# Fitting a minibinder to a hydrophobic patch on glutathione transferase

A tryptophan, its broad indole ring projecting from a helix, is the landmark of this site on a glutathione transferase from Pseudomonadota. Phenylalanines and methionines extend the nonpolar surface, and loops supply a few polar groups.

Target sequence: MILYGAGLSPYVRKTLAAFKEKGLSFEHQPVMPGDSSPSFRSISPFGKIPGFTDGDFKICDSTAIITYVDAKFADKPLLPAEPALRARAVWFEEFSDTILAAQTGAIFWNRVVAPRFMGQKGDDAAADKAEAEGLPPIFAYLESQIPASNFLVGDRLTVADLSIAAQMVNLGYAGVEVDAAKYPKFAAYLATMHARPSFVEVLGAERAMMGG

Starting 76-residue binder: SKEEVREIAEKIAELLKDEPFGQVIMYFFKAAAMGYPPFDVEDPEIIRNLLKNSIKMFPHKAKQFKELLRELEALQ

Structure prediction before any mutation:
């Protein structure tokens, strides 16, 4: 099995973490977003990362890839079998991929990517608005949803947890932390998720790529 | 002359592909070209700033980046 896509993408990060949590044997090939090679376009027609192959099987999208490997390798399931729990796990994953990502992306791009890597002035007003207005209702919601088990859905690790933890990494690169006085459950939840061996390994590789 | 600016951007990418941080810069540049976020990667000012930053970050390739900067300025 081969996973295609450069690290630093929250969606590649989520997929790598999922593969490591399931103990899967795979090859990781770094591919930039928008790669136009015919071989990559046969896997990901619009150039989005991650892409994936398993022999002759080709697919893209982090959720589709995880759905495939979770069905093929039944041990340590990441998608619940019970319909309501399964729907809830997908809700949180989609919430993370859309609602959360819009805010974390605005902060990370404008405060880190633009000035540090592109030599540009970021849109500080957009980043400030995302932090001051966008994040608080999201963090309050997640604070309200984390149960005593410390897993969002079904009292065990699912794609919901992996998706939220993967998105929050980029906010951490921007130096924005969850206020533990306001959101003590969410802050502790993230610390636990980022301390899992899967995330330690993935983030270790990211720091090595970024020179540290 | 968007095509000419794009050609310079591709030459920058070639110089960056084997640098430790060059792949990180390339990742974000390619992401912006796909519409994340609202940077016009064919804007000469964006490319000029990328070149000036690359000269600072990769002094061992400064001559090559300076040549590309001269090519960009000649399009004015």
């Amino acid at each position: 099995m081969i996973l295609y896509g450069a690290g630093l993408s929250p969606y590649v990060r989520k997929t790598l973490a999922a593969f490591k949590e399931k103990g899967l044997s795979f090859e990781h090939q770094p591919v930039m977003p928008g790669d136009s090679s015919p071989s990559f376009r046969s896997i990901s027609p619009f150039g989005k990362i991650p892409g994936f192959t398993d022999g002759d099987f080709k697919i893209c999208d982090s959720t589709a890839i995880i759905t495939y490997v979770d069905a093929k390798f039944a041990d340590k399931p990441l998608l619940p079998a019970e319909p309501a729990l399964r729907a809830r796990a997908v809700w949180f994953e989609e919430f993370s991929d859309t609602i959360l990502a819009a805010q974390t992306g605005a902060i990370f791009w404008n405060r880190v990517v633009a000035p540090r890597f592109m030599g540009q002035k970021g849109d500080d007003a957009a980043a400030d608005k995302a932090e001051a207005e966008g994040l608080p209702p999201i963090f309050a919601y997640l604070e309200s949803q984390i149960p005593a088990s410390n897993f969002l859905v079904g009292d065990r690790l699912t794609v919901a947890d992996l998706s939220i933890a993967a998105q929050m990494v980029n906010l951490g690169y921007a130096g924005v932390e969850v206020d533990a006085a306001k959101y003590p459950k969410f802050a502790a939840y993230l610390a636990t998720m980022h301390a899992r061996p899967s995330f330690v390994e993935v983030l270790g590789a990211e720091r090595a790529m970024m020179g540290g | 002359s968007k095509e000419e600016v794009r050609e310079i951007a591709e030459k920058i990418a070639e110089l960056l592909k084997d640098e430790p941080f060059g792949q990180v810069i390339m990742y974000f540049f390619k992401a912006a070209a796909m519409g994340y976020p609202p940077f016009d990667v064919e804007d000469p000012e964006i490319i000029r700033n990328l070149l000036k930053n690359s000269i600072k970050m990769f002094p061992h390739k400064a001559k090559q980046f300076k040549e590309l900067l001269r090519e960009l300025e000649a399009l004015q």

The binder's second helix lies across the site, the following loop covers target W109, and the third helix meets target G119 and Q120. Each mutant is made from, and compared with, the working design, the best so far. All structures and effects here are computed predictions, and none has been tested at the bench.

## 1. I46L

In the model, I46L appears inconsequential for binding. Binder I46, on the third helix, rests against target Q120 and makes a backbone hydrogen bond with it. Leucine lies against target M118 instead, plausibly an even trade, and isoleucine stays.

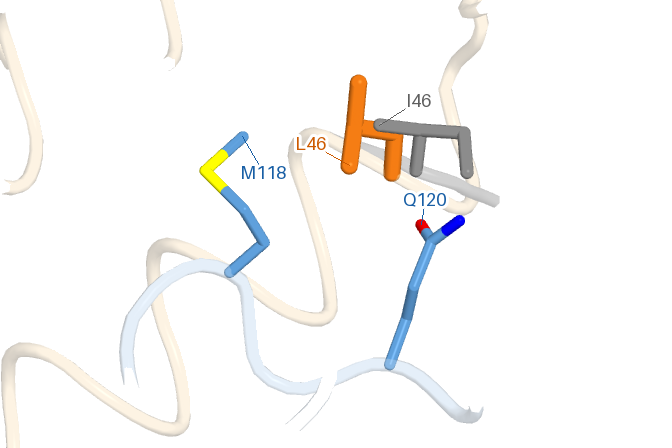
I46L beside target M118 and Q120, with the old side chain gray, the new one orange and target residues blue. The close-ups each come from a single predicted structure, whose polar contacts are dashed; a bond that most other predictions lack is treated as absent in the text.

## 2. P20V

For predicted binding, P20V is a step backward from the working design. Binder P20, on the second helix, only grazes target M209, and the mutant cannot be placed reliably. So slight a contact explains little; proline's backbone constraint may be what matters.

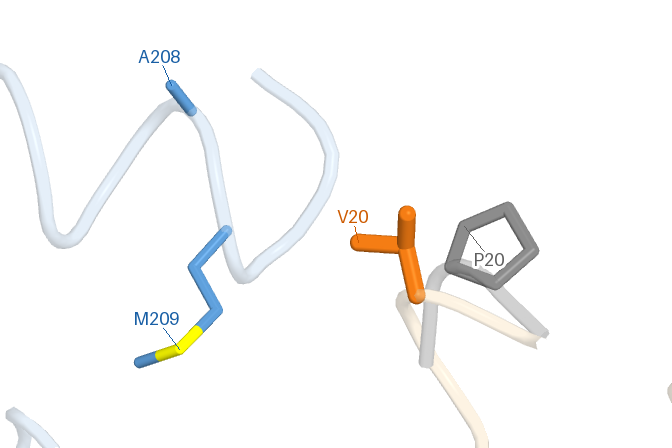
P20V laid onto the earlier design's pose, near target A208 and M209.

## 3. N53V

By the calculation, N53V appears to compromise binding. Binder N53, on the third helix, sits against target G119, whereas the valine mutant has no dependable bound model. A glycine loop exposes backbone, which probably suits an amide better than a branched hydrocarbon.

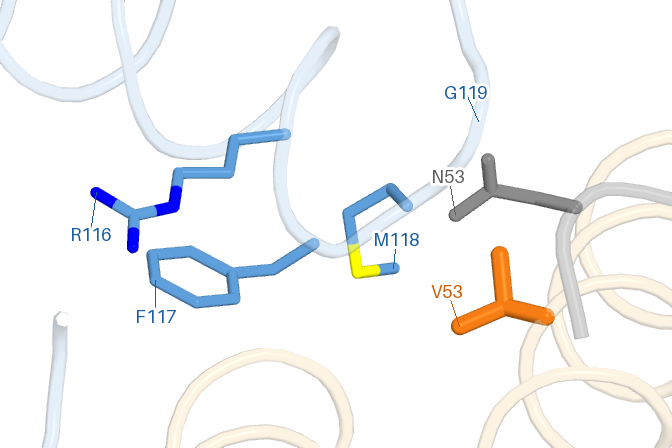
N53V with target R116, F117, M118 and G119.

## 4. F21R+Y36E

With F21R+Y36E, the binder is expected to bind much more tightly. Binder F21, on the second helix, leans on target M210 and G211, while loop residue Y36 brushes target K48 and W109. Neither replacement holds a steady contact, and binder Q23 slips off target M32, so the contacts do not explain the gain.

Charges may suit these peripheral positions better than rings, but neither substitution can be credited alone. Both enter the working design.

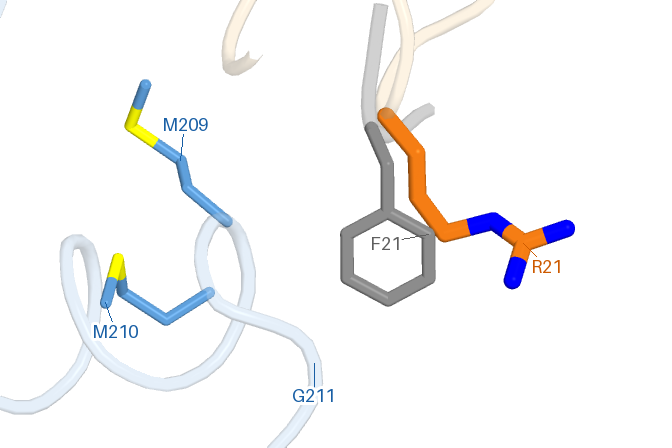
F21R with target M209, M210 and G211.

## 5. Y27E+L50R

If the binder takes on Y27E+L50R, its complex is predicted to form far less readily. Binder Y27, on the second helix, nestles among target A6, L8, S9, M32 and P33 and hydrogen-bonds to the S9 backbone. Binder L50, on the third helix, touches target M118. No convincing pose emerges for the mutant; burying either charge could be responsible.

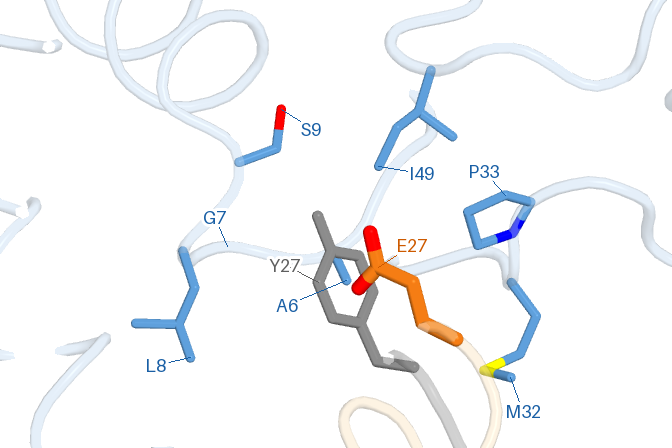
Y27E among target A6 to S9, M32, P33 and I49.

## 6. Y27A

What Y27A does to computed binding is reduce it. Of the tyrosine's target partners, alanine keeps only P33, and binder F28 also leaves target F117. New contacts, including a salt bridge from binder E36 to target K48, apparently cannot make up for the missing ring.

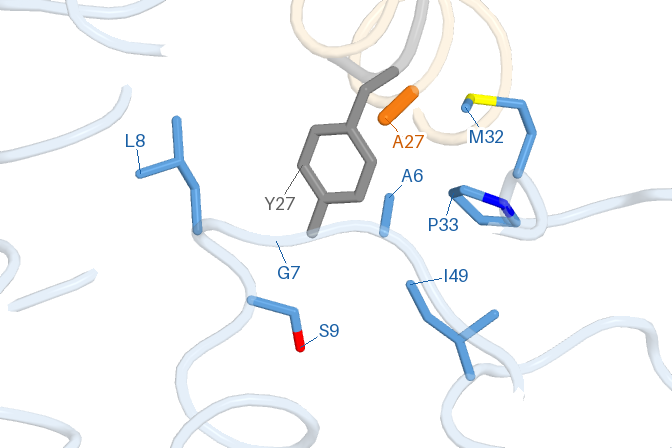
Y27A among target A6 to S9, M32, P33 and I49.

## 7. N49Y

N49Y appears severely detrimental to modelled binding. Binder N49, on the third helix, lies against target Q120 and hydrogen-bonds to it. The mutant's placement is uncertain, but a bulky ring probably cannot reproduce this compact pairing of amides.

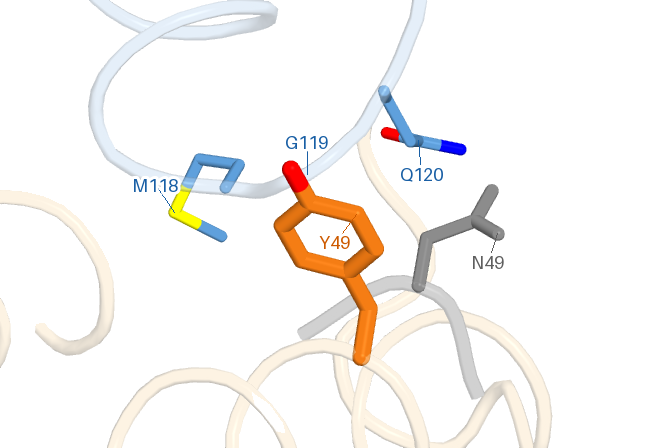
N49Y with target M118, G119 and Q120.

## 8. A32F+N49E

In terms of predicted binding, A32F+N49E falls far behind the working design. Binder A32, on the second helix, tucks against target W109, and binder N49 pairs with target Q120. The mutant has no reliable pose. Phenylalanine may crowd the indole, and glutamate lacks the amide's hydrogen-bond donor, but the effects cannot be separated.

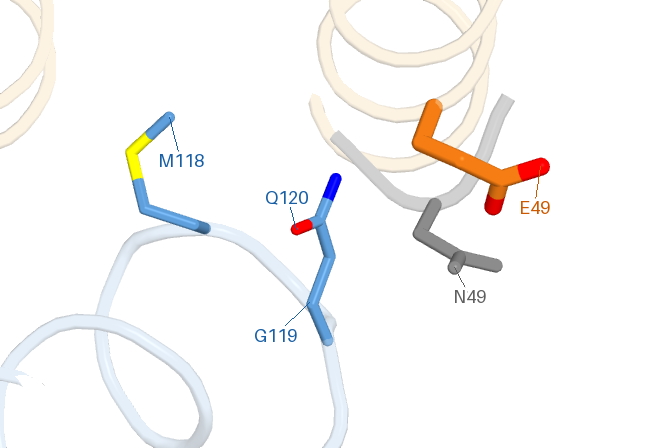
N49E with target M118, G119 and Q120.

## 9. E45R

According to the model, E45R appears to be neutral. Either side chain at this third-helix position merely skims target Q120, which probably explains why reversing the charge matters so little. Binder F39 loses touch with target M118 at no evident cost, and the substitution is not kept.

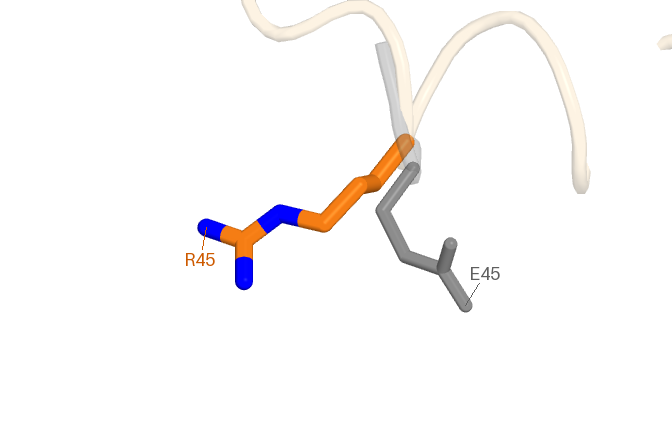
E45R, with no target residue close enough to be drawn.

## 10. K30W

With K30W, the binder is expected to bind less tightly. The second-helix lysine touches target M32, and tryptophan adds target P33. Further contacts appear elsewhere, but binder Y27, a turn away, loses target A6, L8 and its hydrogen bond to S9. The indole may gain its place by unseating the tyrosine.

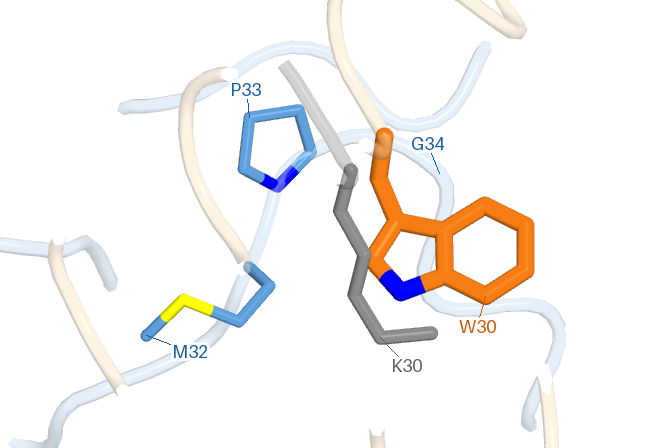
K30W with target M32, P33 and G34.

## 11. Y27K

Once the binder carries Y27K, the complex is predicted to form much less readily. Tyrosine spans the target loops bearing S9 and P33, while lysine yields no trustworthy pose. Since alanine costs less, a charge here probably adds a penalty beyond losing the ring.

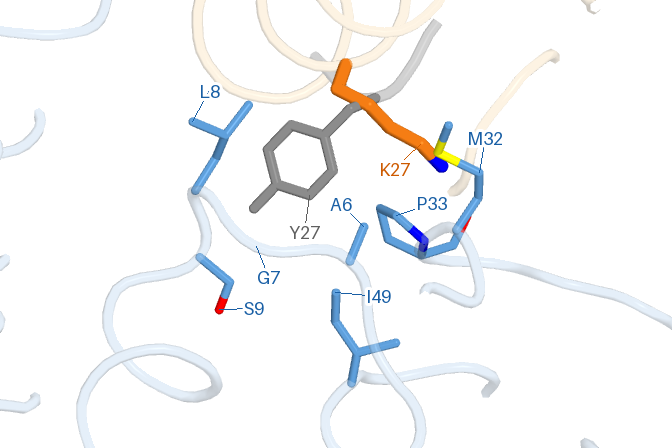
Y27K laid onto the earlier design's pose, among target A6 to S9, M32, P33 and I49.

## 12. I25W

The computed effect of I25W is to reduce binding sharply. Binder I25, on the second helix, meets target F117, and the mutant cannot be positioned with confidence. Both side chains are hydrophobic, so size or shape is the likely problem.

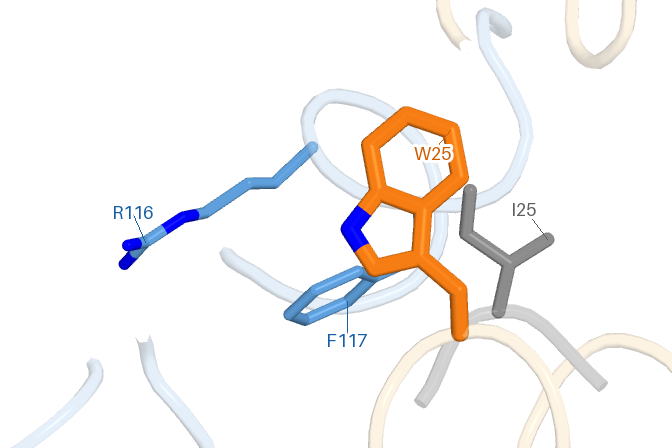
I25W with target R116 and F117.

## 13. Q23V

Q23V appears detrimental to predicted binding. Binder Q23, on the second helix, hardly reaches target M32, whereas valine settles against target P30 and V31. Binder Y27 gains target I49 but gives up L8, M32 and the S9 hydrogen bond. Despite other new contacts, the helix may sit less favorably.

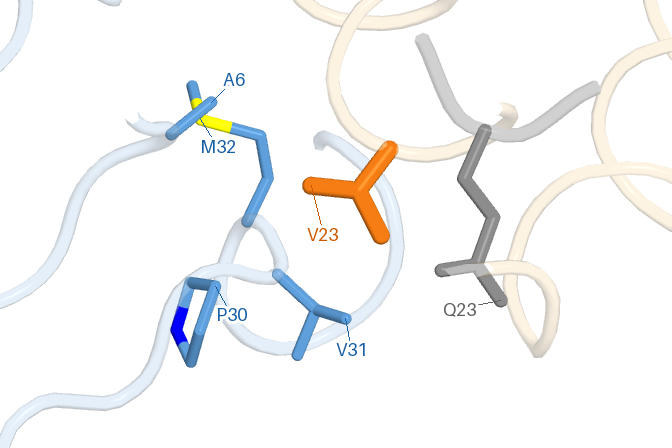
Q23V with target A6, P30, V31 and M32.

## 14. I46Q

For modelled binding, I46Q is an improvement over the working design. Glutamine keeps isoleucine's packing and backbone hydrogen bond with target Q120. Binder P20, Q23 and I25 gain target A208, M32 and M118, respectively, while binder Y27 and F28 lose target L8.

The Y27 hydrogen bond also disappears, so it seems dispensable. A polar side chain may suit the surroundings of target Q120, though the unchanged local contacts cannot establish that. I46Q is carried forward.

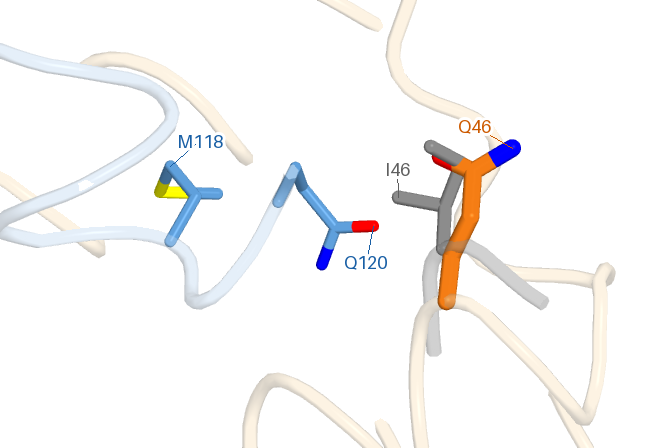
I46Q with target M118 and Q120.

## 15. P37V

In the calculation, P37V appears to boost binding greatly. At this loop position, proline and valine both rest on target W109. Binder F28 gains target F108, while binder M26 and K30 release target M32. Removing proline's constraint may let the loop settle better around the indole. P37V is kept.

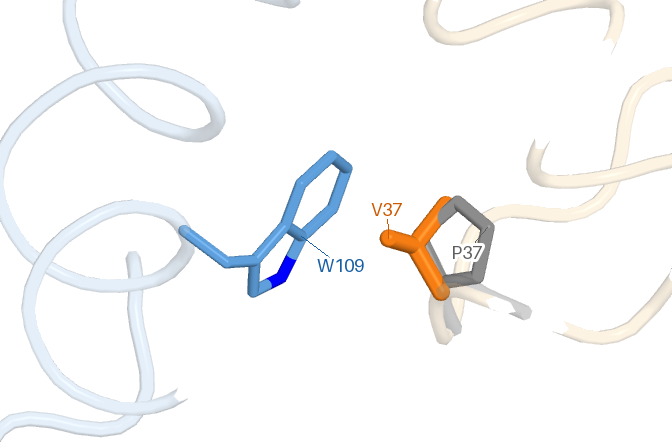
P37V against target W109.

## What the target asks of a binder

The best design overall carries F21R+Y36E+P37V+I46Q. It is predicted to bind far better than the start, with a confidently modelled interface.

Final sequence: SKEEVREIAEKIAELLKDEPRGQVIMYFFKAAAMGEVPFDVEDPEQIRNLLKNSIKMFPHKAKQFKELLRELEALQ

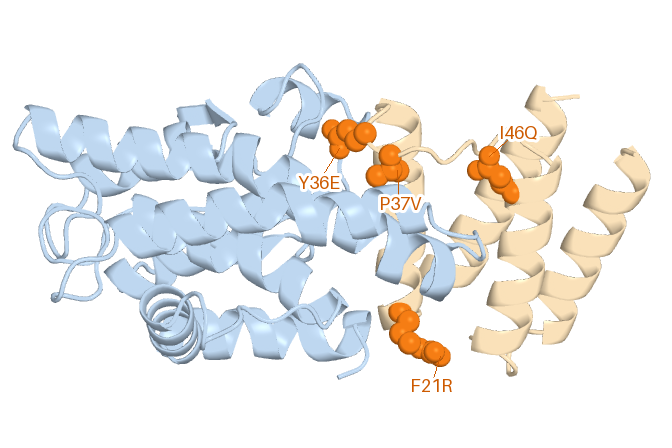
The final complex, with the target pale blue, the binder pale orange and side chains that differ from the start as orange spheres.

The predictions favor a well-fitted nonpolar face on the second helix: tyrosine at binder position 27 between the target's loops, and a moderately sized aliphatic residue at 25 against target F117 and M118. Binder V24, F28 and F39 also make hydrophobic contacts, though none is varied here. Over target W109, valine is preferred to proline at binder position 37.

Around the target's G119–Q120 loop, the models favor amides at binder positions 46, 49 and 53. At the periphery they prefer keeping binder P20 and Q23, with R21 and E36 as a pair; the latter forms a salt bridge with target K48 in the final model. They disfavor shrinking or charging binder position 27, placing large rings at 25, 30 or 49, and exchanging the amides at 23 or 53 for valine.